# Fitting a nanobody to a bacterial DUF4760 protein

A lone tyrosine sits in a mostly helical binding site, among hydrophobic side chains, lysines and arginines. It belongs to our target, a bacterial DUF4760 domain-containing protein, and the binder is a 112-residue nanobody.

Target sequence: MTLENVASTLALLGIGGLLGTYFRILWERKNSALLQKQEFKEVRYKCVIILLLAYLDFEKSKTHLHRQGRENINTLQDLEDELLTEWNNMILFASEEVLFAMKQFLKNPSYEKFIHIAINMRKDLWGGSISLKSILKMNTD

Starting nanobody: EVQLVESGGGLVQAGGSLRLSCVASGIKFDDSILAWYRQPPGNERDWVATIAGDFTAYADSVKGRFTVSRDNAKNTLYLQMNSLEPEDTATYYCWDLFNDIWGQGTLVTVSS

In silico complex, binder last:
């Protein structure tokens, strides 16, 4: 019993060591790929948020857009066309909730809908949640 | 660890001005999307202003009176409040959208 327990423990440590190394490598590869996807999404989402904020106050934002190299955006329609292009590109990676929220914003823009987009972007990036009722109620009053 | 700390609140007469600060630590401030919210006594939090890069948006109630800005070298978000009214009395919070982090708030009281 003691010798068999020692042998079982050594086998478990050996198998556990190989399995532990195997699962650590899989975990690191999965996490590396997930981190790259999240970094890509975060950069894209932050760019989209800038365009959405610019849409909400276009005349103030136009000069800033030009300074960022978007000199082709001279009217609100140009900005809307840019946002539609971004929406189409986002089909490749964005969650359905983000895509839907952006479509609702483009129909009838408002800060409340901008926040709804941002909340869904955060959920897509990190899975955590803010109380949507709390945030939306703060904005709708 | 991500932290936001507001300061600059106090008592001010109607028509006066006040500048709030929000110092951030533990975040990549240059890329942050930051907002000011306020909670009037006995009421829910109301949005005030949002900033991302150089782009800003304001609630209608504060447009033309309030200016949000940032100093990336100091990791600090500012709210310049001018032409203050008693209805601006509230606890003001800064919020980091992507980290979902709130500061503790700073009380602004505007007397008539």
């Amino acid at each position: 019993m003691t010798l068999e327990n020692v042998a079982s423990t050594l086998a478990l440590l050996g198998i556990g060591g190989l399995l532990g190394t195997y699962f650590r490598i899989l975990w690191e590869r999965k996490n590396s790929a997930l981190l790259q996807k999240q970094e890509f999404k975060e950069v894209r989402y932050k760019c989209v948020i800038i365009l959405l904020l610019a849409y909400l106050d276009f005349e103030k934002s136009k000069t800033h857009l030009h300074r960022q190299g978007r000199e082709n955006i001279n009217t609100l329609q140009d900005l809307e066309d840019e946002l539609l292009t971004e929406w189409n590109n986002m089909i490749l990676f964005a969650s359905e909730e983000v895509l839907f929220a952006m479509k609702q914003f483009l129909k009838n823009p408002s800060y409340e809908k901008f926040i709804h987009i941002a909340i869904n972007m955060r959920k897509d990036l990190w899975g955590g949640s803010i109380s949507l009722k709390s945030i939306l109620k703060m904005n709708t009053d | 660890e991500v932290q936001l700390v507001e300061s600059g609140g106090g008592l001010v007469q109607a028509g006066g001005s006040l500048r709030l600060s929000c110092v951030a630590s533990g975040i990549k401030f240059d890329d942050s999307i930051l907002a000011w919210y306020r909670q009037p006594p006995g009421n829910e939090r109301d949005w005030v202003a949002t900033i991302a890069g150089d782009f800003t948006a304001y609630a209608d109630s504060v447009k033309g009176r309030f200016t949000v800005s940032r100093d990336n070298a100091k990791n600090t978000l500012y709210l310049q409040m001018n032409s203050l009214e008693p209805e601006d009395t509230a606890t003001y919070y800064c919020w980091d959208l992507f980290n979902d982090i709130w500061g503790q708030g700073t009380l602004v009281t505007v007397s008539s």

Every structure here is computed, and the effect of each change is inferred from a predicted interface rather than measured. Numbering is sequential along each chain, not an antibody scheme.

In the starting model, the binder's CDR1 loop touches target Ile49, CDR2 lies along the target from Ile50 to Gln68, and CDR3 reaches target Arg122 and Trp126. Each round alters the parent sequence, the best design so far, and its changes carry forward only if the prediction improves.

## Round 1: D100Y

Problem: What's D100Y likely to do to binding?

Solution: It is predicted to diminish it. The binder's Asp100, in CDR3, rests against target Arg122 and Ile130, and with tyrosine there the nanobody has no reliable placement. Added bulk or the loss of negative charge beside an arginine could be responsible.

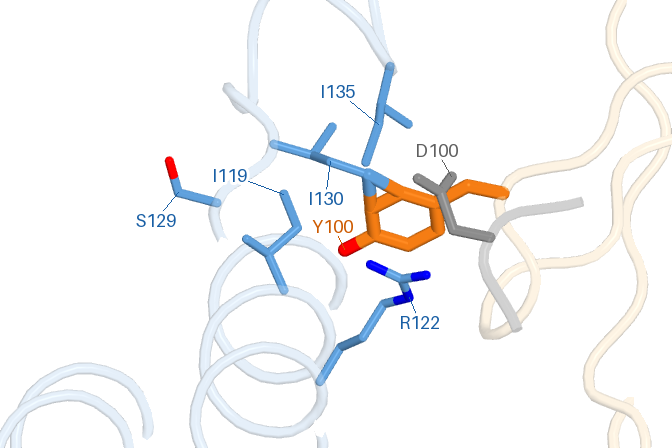
D100Y, with the old side chain gray, the new one orange, and target residues including Arg122 and Ile130 blue. The close-ups each come from a single predicted structure, whose polar contacts are dashed; the text goes by what most predictions agree on, which may be fewer bonds.

## Round 2: D31S and Y58W

Problem: Do D31S and Y58W hurt binding?

Solution: Yes, predicted binding suffers. In the parent sequence, Asp31 of CDR1 only grazes target Lys46, as Tyr58 of CDR2 does target Lys60. The variant yields no dependable complex, which such marginal contacts do not explain.

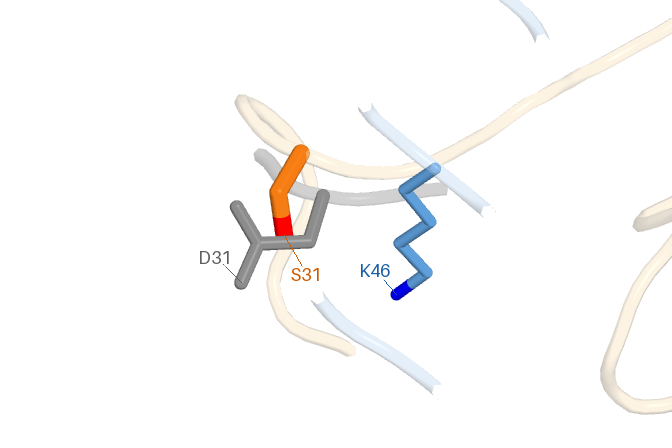
D31S beside target Lys46.

## Round 3: D31S, F55W and D100S

Problem: Is the D31S, F55W and D100S variant likely to gain or lose affinity?

Solution: It is expected to lose a great deal. The binder's Phe55, in CDR2, nestles among target Ile50, Ala54, Ser61, His64, Leu65 and Gln68. Tryptophan may be too large for that pocket, but with three changes and no trustworthy structure, the blame cannot be assigned.

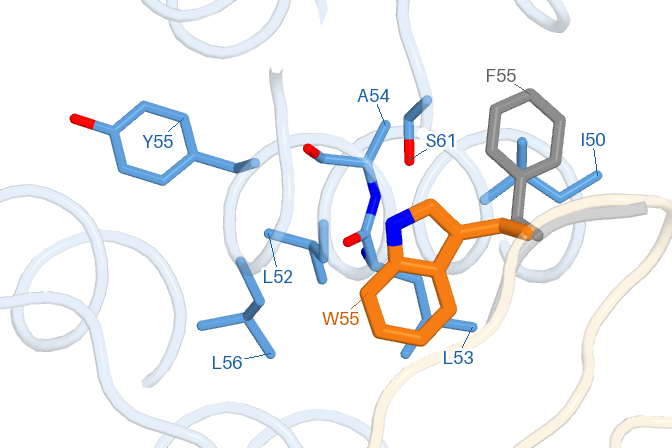
F55W laid onto the parent's pose, near target Ile50, Ala54 and Ser61.

## Round 4: T50P, D54E and W95F

Problem: What are T50P, D54E and W95F likely to do to binding?

Solution: Likely nothing, according to the prediction. In CDR2, Pro50 still touches target Leu53 but lacks threonine's hydroxyl, and target Tyr111 loses its hydrogen bonds to this position and binder Trp47. Meanwhile the binder's longer Glu54 gains a hydrogen bond to target His64 and a salt bridge to Arg67, and Phe95 in CDR3 meets target Ile135. Gains and losses may cancel, and the parent sequence stays.

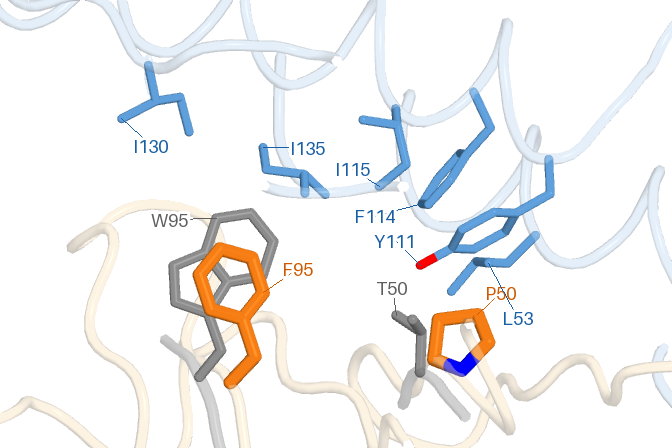
T50P and W95F with target Leu53, Tyr111, Ile115 and Ile135.

## Round 5: D100S

Problem: Does D100S hurt binding?

Solution: Yes, it weakens predicted binding. Replacing the aspartate beside target Arg122 and Ile130 again leaves the binding mode uncertain. Since small serine and large tyrosine both fare worse, lost charge is a likelier cause than size.

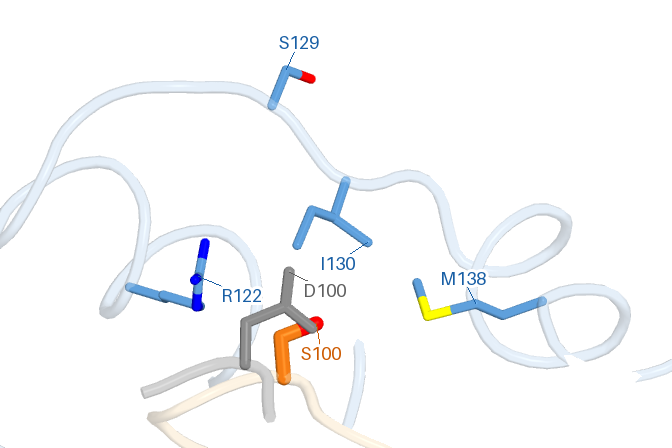
D100S near target Arg122, Ser129 and Ile130.

## Round 6: A52F

Problem: Is the A52F variant likely to gain or lose affinity?

Solution: It is predicted to gain affinity. Ala52 in CDR2 hardly reaches target Ile50 and Leu53, whereas phenylalanine lies against target Lys46 and Ile50, probably covering nonpolar surface that a methyl group cannot. Salt bridges also form from binder Asp31 to target Lys46 and from binder Asp54 to target Arg67, though binder Phe98 loses its backbone hydrogen bond to target Arg122. A52F joins the parent sequence.

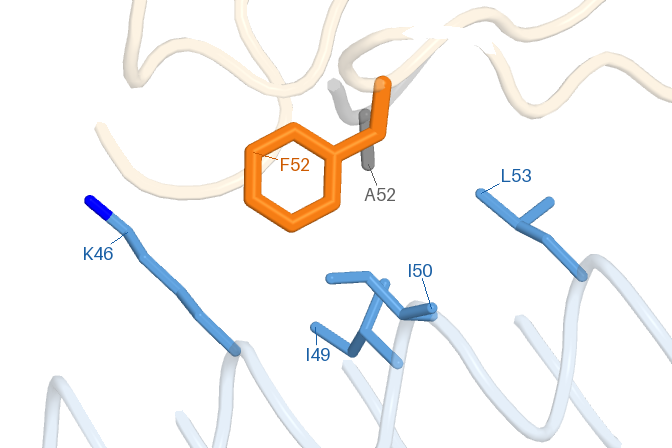
A52F with target Lys46, Ile49, Ile50 and Leu53.

## Round 7: I33V, D54T and F55W

Problem: What are I33V, D54T and F55W likely to do to binding?

Solution: They are expected to diminish it sharply, and no convincing complex emerges. Valine shortens the CDR1 side chain touching target Ile49, threonine removes the charge paired with target Arg67, and tryptophan may crowd the pocket that held binder Phe55. Any of these could contribute.

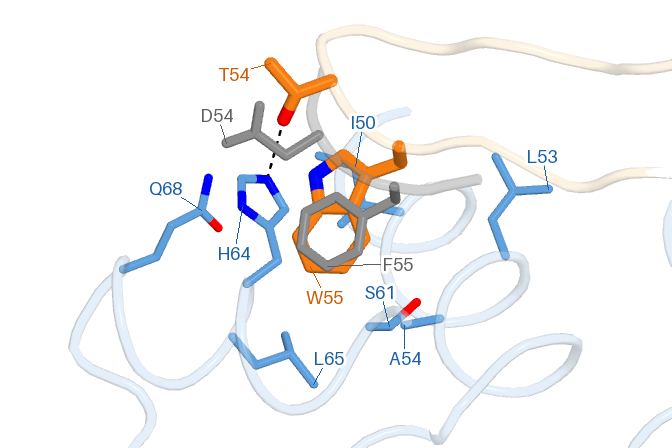
F55W and D54T near target Ile50, His64, Leu65 and Gln68.

## Round 8: F98L

Problem: Does F98L hurt binding?

Solution: Yes, modelled binding weakens. Phe98 in CDR3 contacts target Lys46, Ile49, Met121, Leu125 and Trp126. Leucine gives up that packing for a backbone hydrogen bond to target Arg122, and binder Asp54 loses its salt bridge. This patch seems to need a larger, flatter side chain.

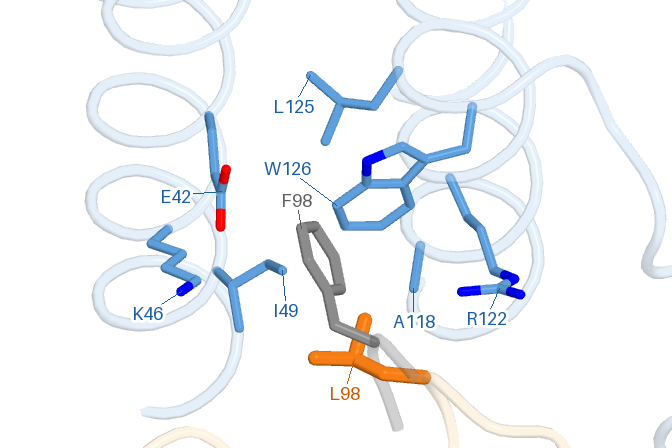
F98L among target Lys46, Ile49, Arg122 and Trp126.

## Round 9: F52P and L97G

Problem: Is the F52P and L97G variant likely to gain or lose affinity?

Solution: A large loss is predicted, with no settled position for the nanobody. Proline removes the ring covering target Lys46 and Ile50, while glycine removes the CDR3 side chain resting on target Ala118. Either could also disturb the shape of its loop.

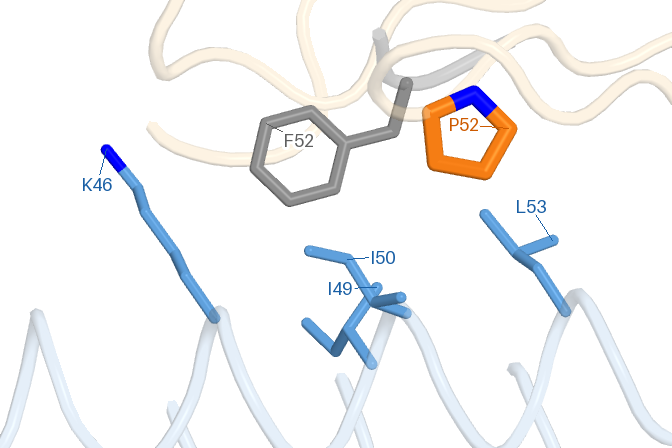
F52P laid onto the parent's pose, beside target Lys46 and Ile50.

## Round 10: F55A, A57L and D100S

Problem: What are F55A, A57L and D100S likely to do to binding?

Solution: They diminish it in the prediction, and the nanobody shifts. Binder Ala55 reaches only target Ser61, and binder Ser100 cannot keep the salt bridge that aspartate now makes with target Arg122. Leu57 in CDR2 gains packing against target Leu53, Leu56 and Asp57, apparently too little to compensate.

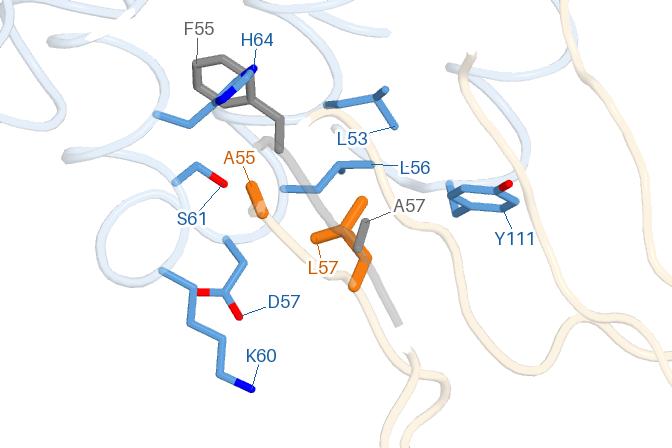
F55A and A57L with target Leu53, Leu56, Asp57 and Ser61.

## Round 11: F52E and F55Y

Problem: Do F52E and F55Y hurt binding?

Solution: Yes, predicted binding falls steeply, and the complex cannot be modelled with confidence. Glutamate would put a charge where a ring covered target Ile50, and tyrosine would bring a hydroxyl into the pocket lined by target Ala54 and Leu65. Burying either polar group may be costly.

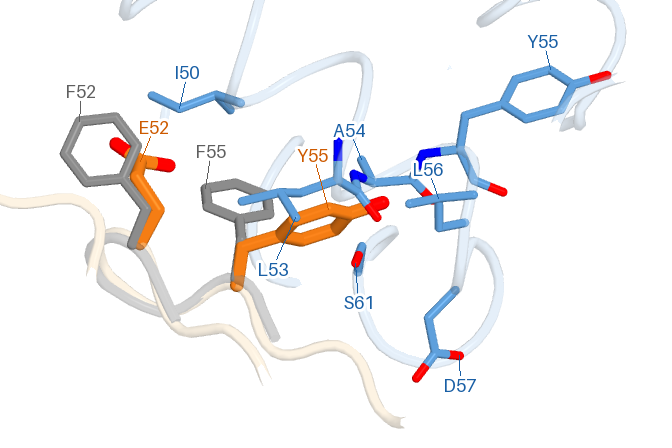
F55Y and F52E laid onto the parent's pose, near target Ile50, Leu53 and Ala54.

## Round 12: F55L

Problem: Is the F55L variant likely to gain or lose affinity?

Solution: It is expected to lose affinity. Leucine keeps target Ile50, Ser61 and His64 but lets go of Leu53, Ala54, Leu65 and Gln68, and binder Asp100 loses its salt bridge. This isolated change suggests that being hydrophobic is not enough: the side chain must also match the pocket's shape.

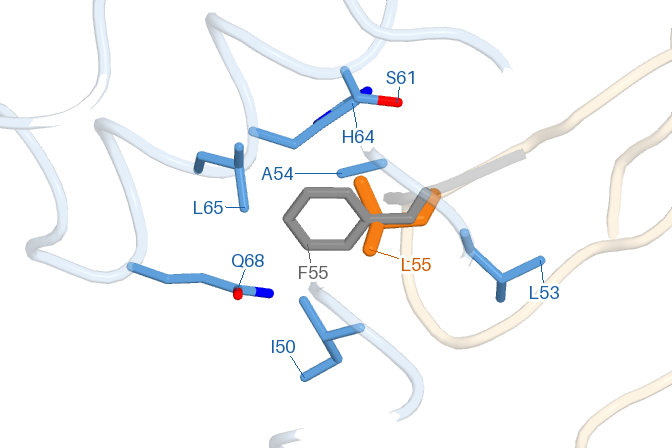
F55L among target Ile50, Ser61, His64, Leu65 and Gln68.

## Round 13: I33F and D54E

Problem: What are I33F and D54E likely to do to binding?

Solution: They are predicted to enhance it greatly. Where binder Ile33 touched only target Ile49, phenylalanine also reaches Phe114 and Ile115. Binder Glu54 keeps the salt bridge to target Arg67 and adds a hydrogen bond to His64. The nanobody repositions, bringing its Ala57 against target Tyr111 and its framework Tyr37 against target Ile135. Neither change is tested alone, so they share the credit, and both enter the parent sequence.

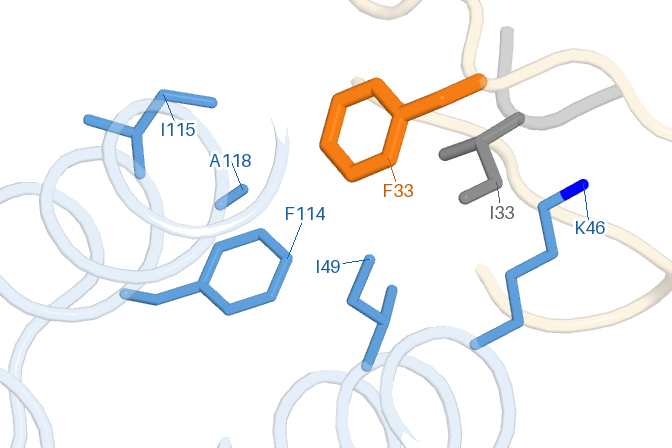
I33F with target Ile49, Phe114 and Ile115.

## Round 14: K28N, G53E and A57V

Problem: Do K28N, G53E and A57V hurt binding?

Solution: No, they help predicted binding. In CDR2, Gly53 had no lasting contact, but glutamate leans on target Ile50 and hydrogen bonds to Gln68. Binder Val57 retains target Tyr111 and adds Leu53, a natural partner for a branched hydrophobe. Position 28 in CDR1 has no stable contact before or after, so the CDR2 changes are the likelier contributors. All three carry forward.

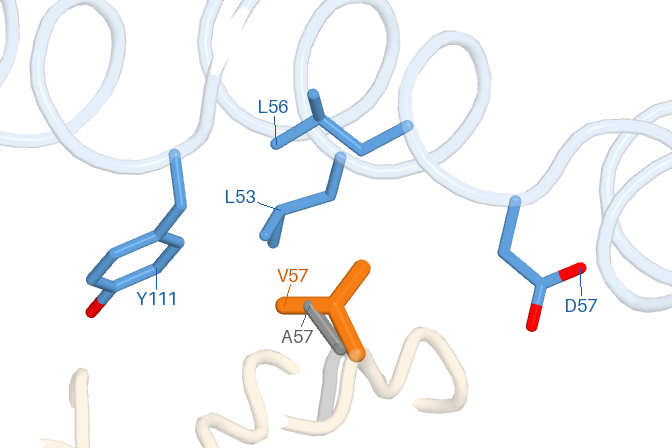
A57V near target Leu53 and Tyr111.

## Round 15: F33Y

Problem: Is the F33Y variant likely to gain or lose affinity?

Solution: It is predicted to lose affinity. Binder Tyr33 keeps target Ile49 and Phe114 and gains a hydrogen bond to Tyr111, but loses Ile115. Binder Thr50 also stops packing against target Tyr111. The new bond probably fails to repay the disturbed packing and the cost of stripping water from a hydroxyl.

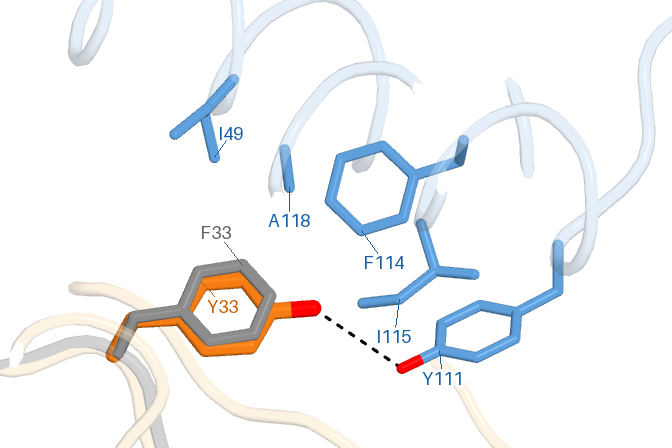
F33Y with target Ile49, Tyr111, Phe114 and Ile115.

## Round 16: F52L and F55L

Problem: What are F52L and F55L likely to do to binding?

Solution: They are expected to diminish it. Binder Leu52 trades target Lys46 and Ile49 for Leu53, while binder Leu55 again falls short of target Leu65 and Gln68. F55L is unfavorable alone, so the effect of F52L remains unclear.

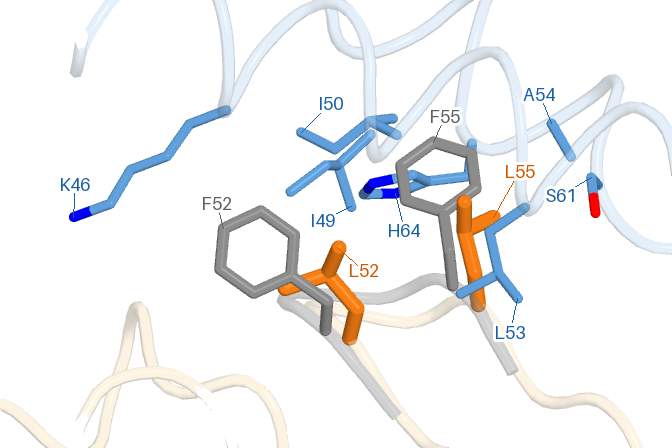
F55L and F52L near target Lys46, Ile50, Leu53 and His64.

## Round 17: F33L, E53D and F98W

Problem: Do F33L, E53D and F98W hurt binding?

Solution: No, predicted binding is essentially unchanged. Binder Leu33 retains only target Phe114, and binder Asp53 leaves target Ile50 but still hydrogen bonds to Gln68. Binder Trp98 keeps target Ile49 and Trp126 and packs against Arg122 in place of Lys46. The larger ring may offset the smaller neighbors, or each change may matter little. None is kept.

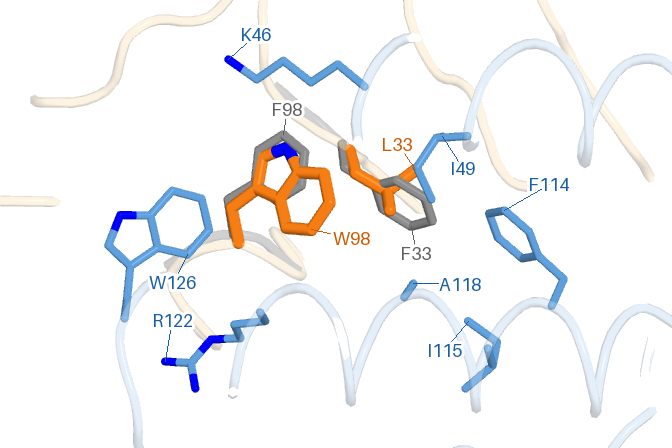
F98W and F33L with target Ile49, Phe114, Arg122 and Trp126.

## What this target wants

The best design comes from round 14 and carries K28N, I33F, A52F, G53E, D54E and A57V. Its interface is modelled with confidence, and its predicted binding is far better than the starting nanobody's.

Final sequence: EVQLVESGGGLVQAGGSLRLSCVASGINFDDSFLAWYRQPPGNERDWVATIFEEFTVYADSVKGRFTVSRDNAKNTLYLQMNSLEPEDTATYYCWDLFNDIWGQGTLVTVSS

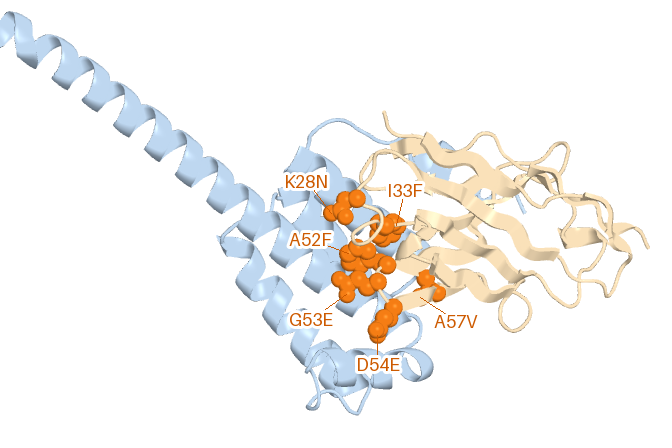
The final complex, with the target pale blue, the binder pale orange, and side chains that differ from the start as orange spheres.

The predictions favor an aromatic core of binder residues: Phe33 against target Ile49, Phe114 and Ile115; Phe52 over target Lys46 and Ile50; Phe55 in the pocket between target Ile50 and Leu65; and Phe98 beside target Trp126. Leucine at binder position 33 and tryptophan at 98 are tolerated in the one combination tried.

Around that core, they favor acidic side chains, with binder Asp31 facing target Lys46, Glu53 facing target Gln68, and Glu54 facing target His64 and Arg67. Binder Asp100 also seems worth keeping, although its final contact is only with target Ile130. The binder's Val57 and Leu97 add aliphatic packing, and its Trp47 and Thr50 hydrogen bond to the site's lone tyrosine, Tyr111.

The predictions argue against shrinking binder Phe55 or Phe98, adding a hydroxyl to Phe33, or neutralizing Asp100. Every variant that replaces binder Phe52 or Phe55 fares worse, though most carry other changes too.